The surface our binder covers is made of nonpolar strand and loop residues, bordered by helices and a few acidic side chains. It belongs to the ribonuclease VapC from Verrucomicrobiota.

Here is the target: MFSTLPKTPLLMANLVLPDSNFFVNCARAGTDPFRQLGARSDDYEFATCGMVVLEVCRGRRDPNILRRFQENFGVMIFIPTSNQIWERAAQLAWSLDRKGAIIQAQDVLIAAHALQTDATVLTFDAHFHYIPGLRVVDHLD

And here is our first parent, a 64-residue helical minibinder: NSFLEERRKELEEKGPSMTREEFREFRRDVKREFRERDLSIDDIPELLELLELVKEYLKRVDKR

Every structure here, and every effect on binding, comes from computation rather than experiment. Each design adds mutations to the parent, the best binder so far.

We begin with F34V+E49V. The binder's Phe34 grazes the target's Phe78, and Glu49 rests on its Pro9. The result is a predicted loss. Neither valine holds a steady contact, and the binder's Lys31 slips off target Ile77, so these shorter side chains may lack reach.

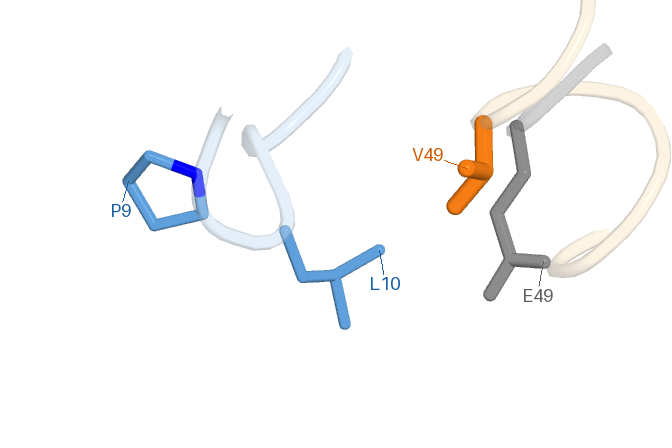
E49V beside target Pro9 and Leu10, with the old side chain gray, the new one orange and the target blue. Dashes in these pictures mark polar contacts in a single prediction; some don't hold up in repeat predictions, and the text doesn't count them.

In R32K+E52I, Arg32 starts out brushing the target's Gly74 and Val75, while Glu52 lies against its Met12. Predicted binding hardly moves. Lysine still brushes Gly74 and isoleucine settles on target Ala13, apparently an even trade.

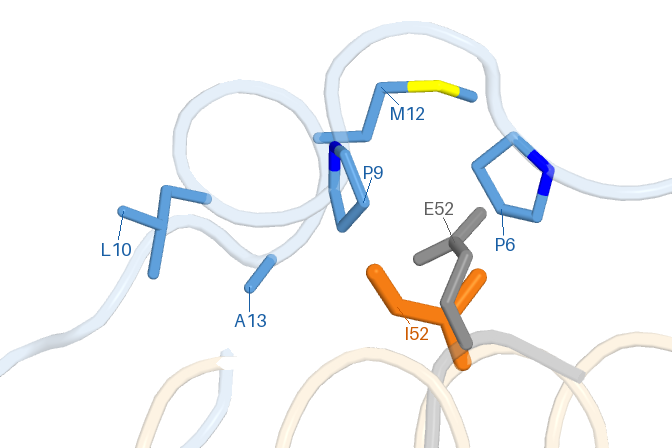
E52I near target Met12 and Ala13.

R32K+F34L replaces the binder residues that skim target Gly74, Val75 and Phe78. This brings a predicted loss. Lysine stays near Gly74, but leucine loses Phe78. Since R32K just appeared without harm, suspicion falls on losing the phenylalanine, whose ring may also support the binder's own fold.

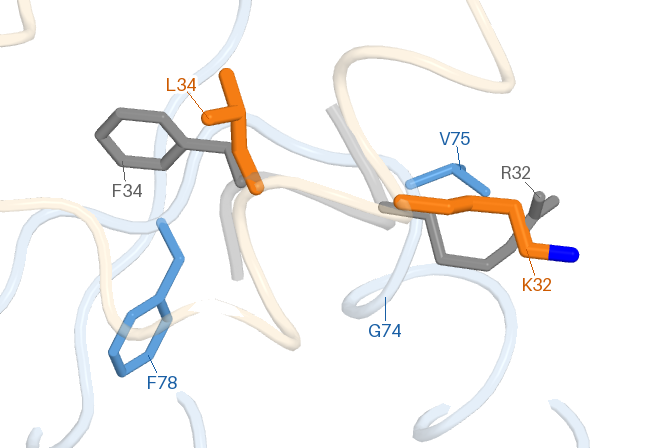
R32K+F34L with target Gly74, Val75 and Phe78.

Now take P45L+K55H. The binder's Pro45 has no steady partner, while Lys55 forms a salt bridge with the target's Glu45. We get a predicted loss. Leucine grazes target Met12, histidine merely brushes Leu10, Leu11 and Asp42, and the binder's Ile41 loses some packing. Shorter and mostly uncharged, histidine is probably a poor partner for that salt bridge.

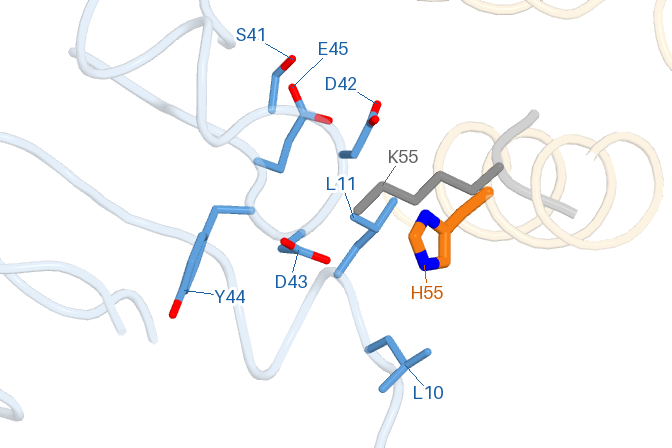
K55H near target Leu11, Asp42 and Glu45.

Next comes R35Q+I41K. Arg35 hydrogen-bonds to the backbone of target Phe73 and lies across Gly74 and Phe78; Ile41 nestles among the target's Ile79, Pro80, Ile85, Gln116 and Thr117. The predicted loss is large, and the binder cannot be placed reliably. Forcing a charge into that largely nonpolar patch is a plausible cause, though both mutations arrive together.

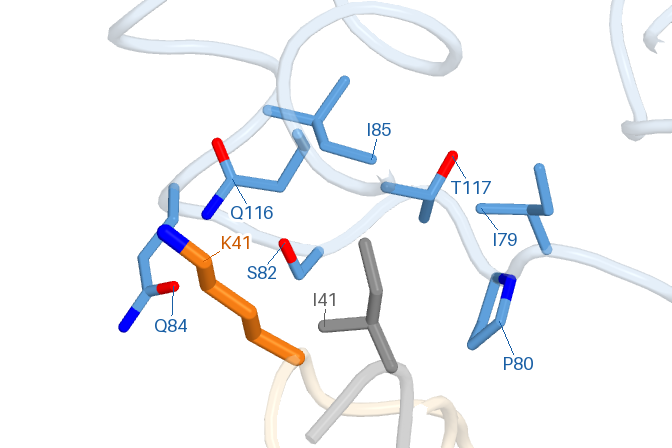
I41K, overlaid on the parent's pose, among target Ile79, Pro80 and Ile85.

With L47F+R64F, we change a leucine that sits on target Ile77 and a terminal arginine that just reaches Phe2. A large predicted loss follows. Phe47 still meets Ile77, and Phe64 finds no lasting partner. The ring at 47 may be too bulky, but the contacts don't explain so steep a drop.

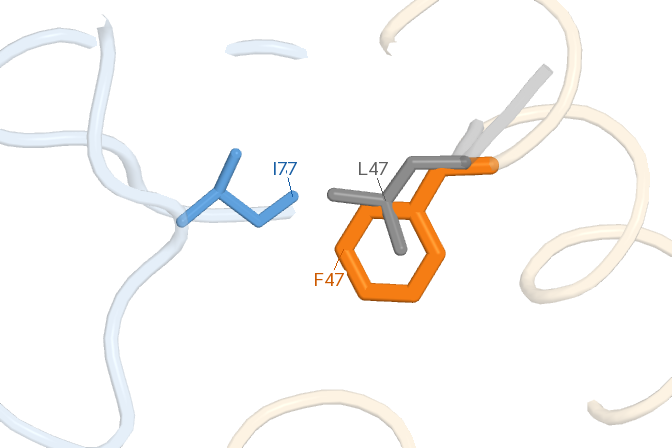
L47F beside target Ile77.

Consider K31R+R32K. Lys31 pairs with the target's Glu45 and lies along Met76 and Ile77, while Arg32 skims Gly74 and Val75. The prediction is essentially unchanged. Arg31 keeps the packing but swaps the salt bridge for a hydrogen bond to Val75's backbone, and the binder's Lys55 gains backbone bonds to target Ser41 and Tyr44. These changes may cancel out.

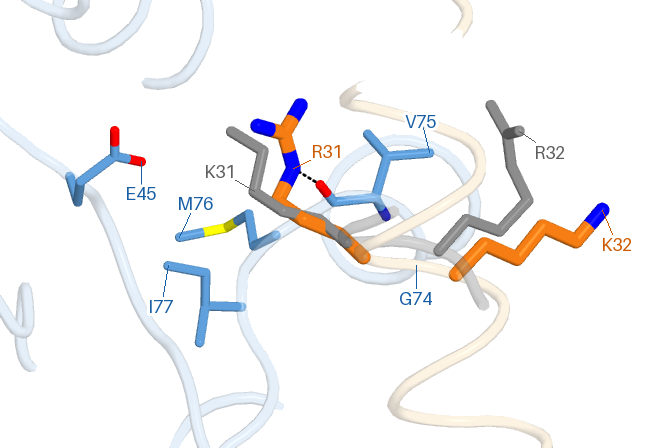
K31R+R32K with target Glu45 and Gly74 through Ile77.

R35A+S40V removes the arginine bonded to target Phe73 and a loop serine that grazes Pro80. Here we see a predicted loss. Alanine only brushes target Phe78, and valine gets no firmer hold on Pro80. The missing hydrogen bond could matter, as could a branched residue in the loop.

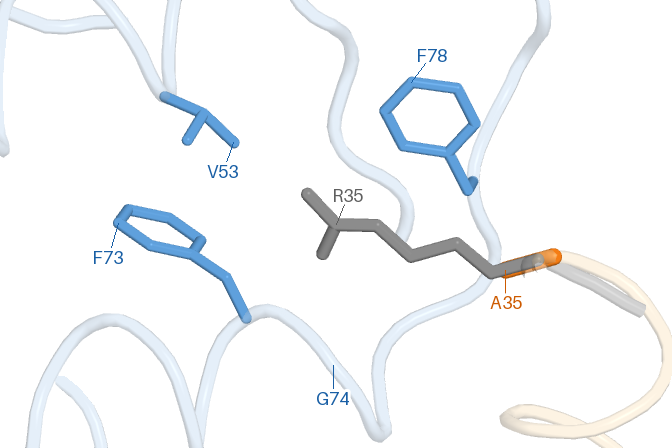
R35A near target Phe73, Gly74 and Phe78.

R35A+R60D removes the same arginine, along with Arg60, which leans on target Leu5. Predicted binding holds level. Ala35 rests on Phe78, Asp60 has no steady contact, and the binder's Arg27 picks up a salt bridge to target Glu45. So Arg35 looks dispensable here, perhaps because that bridge compensates, or because S40V caused the previous loss.

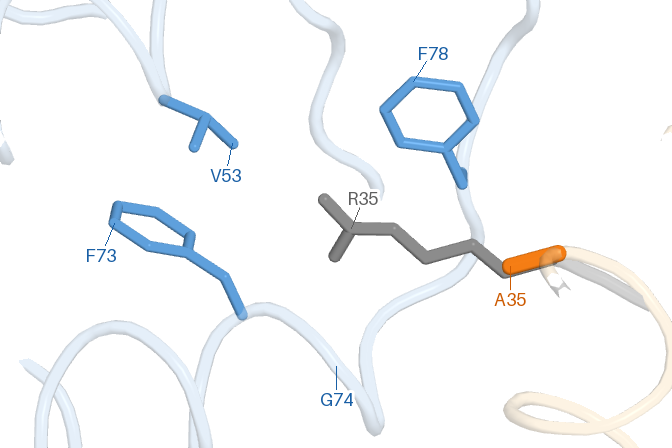
R35A with target Val53, Phe73, Gly74 and Phe78.

In K31E+L39E, the outgoing residues are the lysine paired with target Glu45 and a leucine at the edge of Pro80. This gives a large predicted loss, with no trustworthy binding arrangement. Repulsion between Glu31 and the target's Glu45 is a reasonable guess, though the new charge at 39 may contribute.

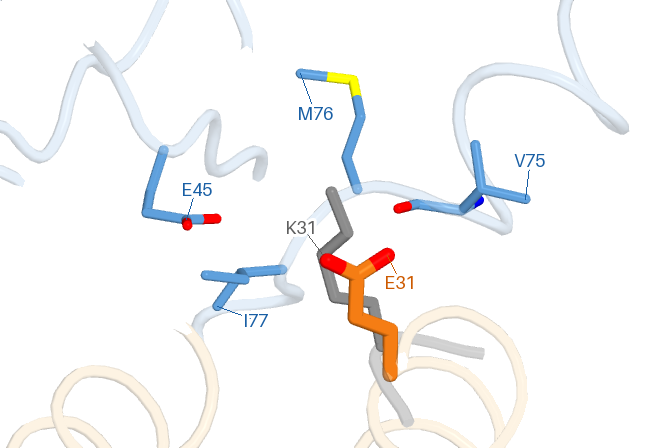
K31E near target Glu45, Met76 and Ile77.

We turn to R27H+K31I. Arg27 lightly touches the target's Ser41, Asp42 and Glu45, and Lys31 has its salt bridge and its packing on Met76 and Ile77. The outcome is a predicted gain, making this the new parent. His27 hydrogen-bonds to Glu45, Ile31 covers Val75, Met76 and Ile77, and Lys55 again reaches the backbone of target Ser41 and Tyr44. The pair seems to divide the work, with histidine serving the acid and isoleucine the nonpolar surface.

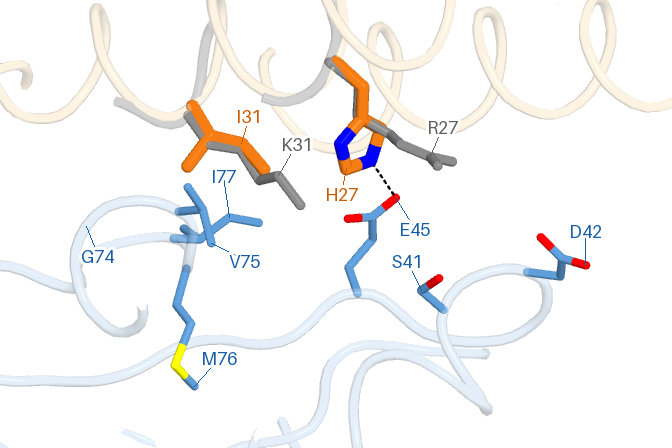
R27H+K31I with target Glu45, Val75, Met76 and Ile77.

On this parent, R32D+E49Q alters an arginine skimming target Gly74 and a glutamate now without a steady partner. There is no clear predicted change. The new residues engage no more than the old ones, suggesting both positions are peripheral. The binder's Arg35 gains contact with target Gly74 and Met76, while Ile31 gives some up.

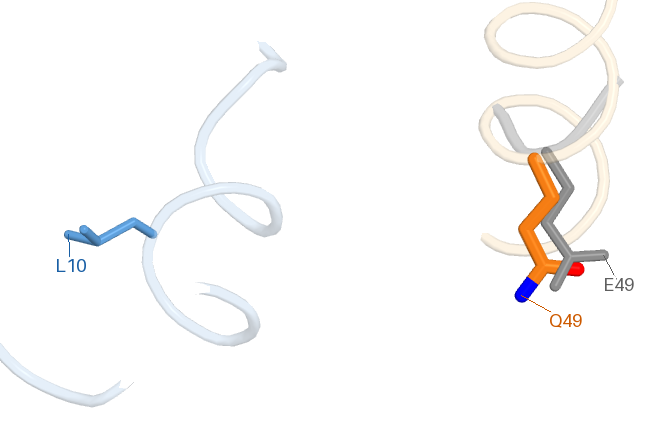
E49Q near target Leu10.

For R28K+I44V, Arg28 grazes target Val75, and Ile44 presses against Ile79. The pair comes out as a predicted loss. Lysine loses touch, and valine only brushes target Thr117. One carbon shorter than isoleucine, it probably falls short of Ile79.

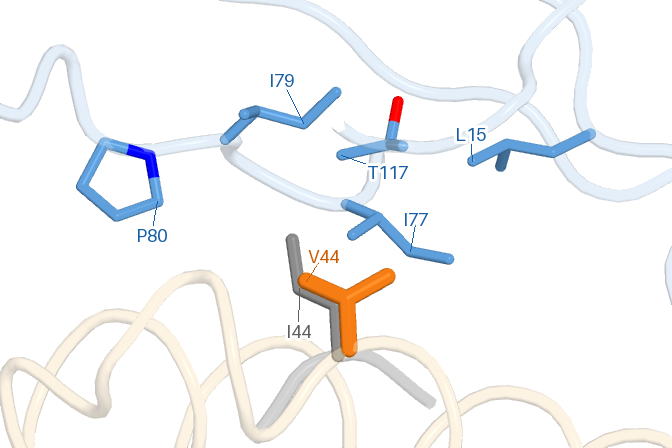
I44V among target Leu15, Ile79 and Thr117.

Then we have I41V+E52A. Ile41 spans the target's patch around Ile79, Pro80 and Ile85, while Glu52 has no steady contact in this parent. We obtain a predicted gain, and both mutations are carried forward. Val41 keeps only Pro80, and Ala52 fits against target Leu11. Smaller side chains may let the helix seat better, or removing a charge beside a nonpolar surface may help; we cannot separate the two mutations.

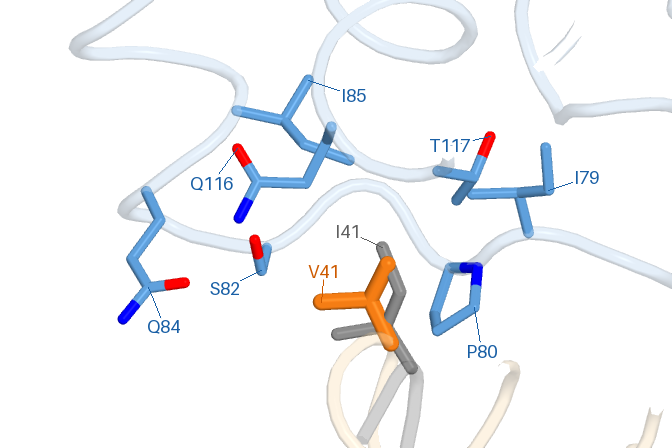
I41V near target Ile79, Pro80 and Ile85.

E13R+Y57F changes two binder residues that currently have no stable hold on the target. Predicted binding stays about where it was. Arg13 remains unengaged, and Phe57 lies against target Leu5, a contact that seems to add little.

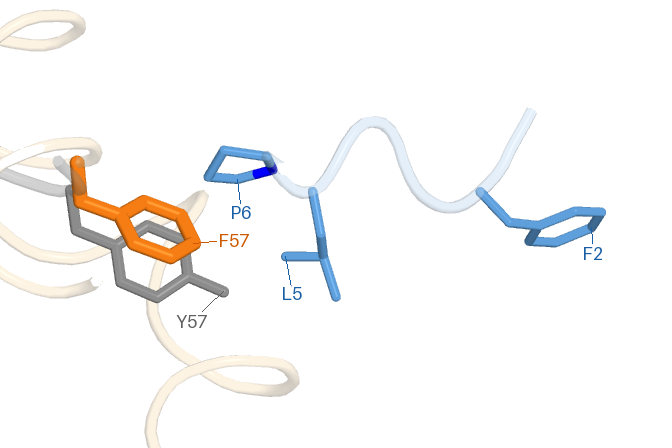
Y57F beside target Phe2, Leu5 and Pro6.

E13R+R60E replaces the same unengaged glutamate and an arginine that skims target Thr4 and Leu5. The prediction again shows no real difference. Arg13 has no steady partner, and Glu60 rests on target Phe2. The target's N-terminal tail may be too flexible to reward such contacts.

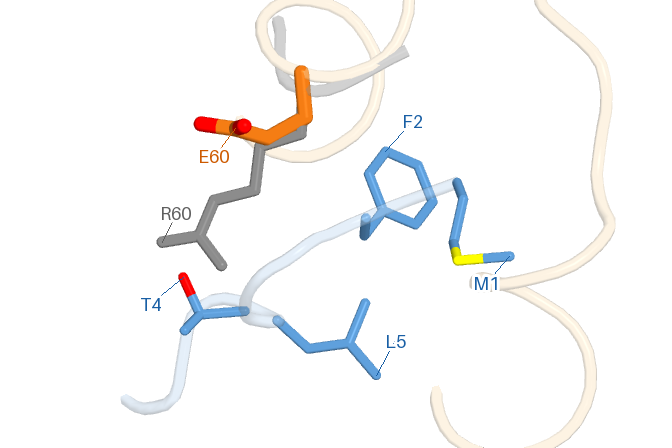
R60E near target Phe2, Thr4 and Leu5.

The best design overall carries R27H+K31I+I41V+E52A, with a confidently modelled interface and a large predicted gain over the start.

Its sequence is: NSFLEERRKELEEKGPSMTREEFREFHRDVIREFRERDLSVDDIPELLELLALVKEYLKRVDKR

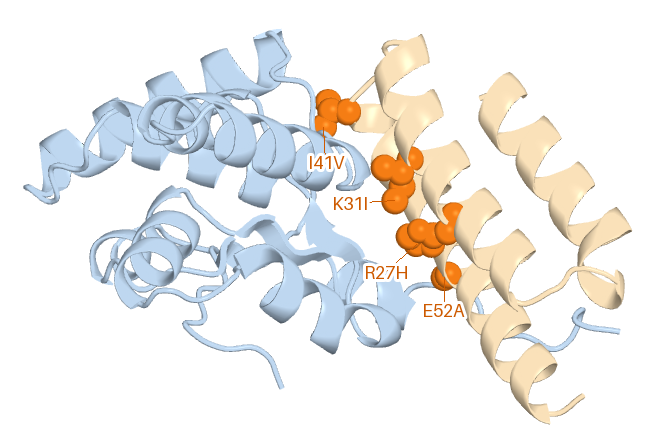
The final complex, with the target pale blue, the binder pale orange and the mutated side chains as orange spheres.

So what does this target want? The predictions favor aliphatic side chains over its nonpolar surface: the binder's Ile31 and Leu47 on target Ile77, Ile44 on Ile79, Val41 on Pro80, Leu48 on Met12 and Leu15, Leu51 on Glu45 and Ile77, and a small Ala52 against Leu11. For the target's Glu45, they favor a hydrogen-bond donor at binder position 27 and a long, positive lysine at 55. The binder's Arg35 bonds to the target backbone but can be spared in some settings, while positions 13, 32, 57 and 60 look tolerant.

With the caution that every mutation came in a pair, the predictions argue against acids at binder positions 31 and 39, a charge at 41, a ring at 47, shortening Ile44 or Lys55, and replacing Phe34. They favor side chains sized to their sites, even when that means touching less of the target.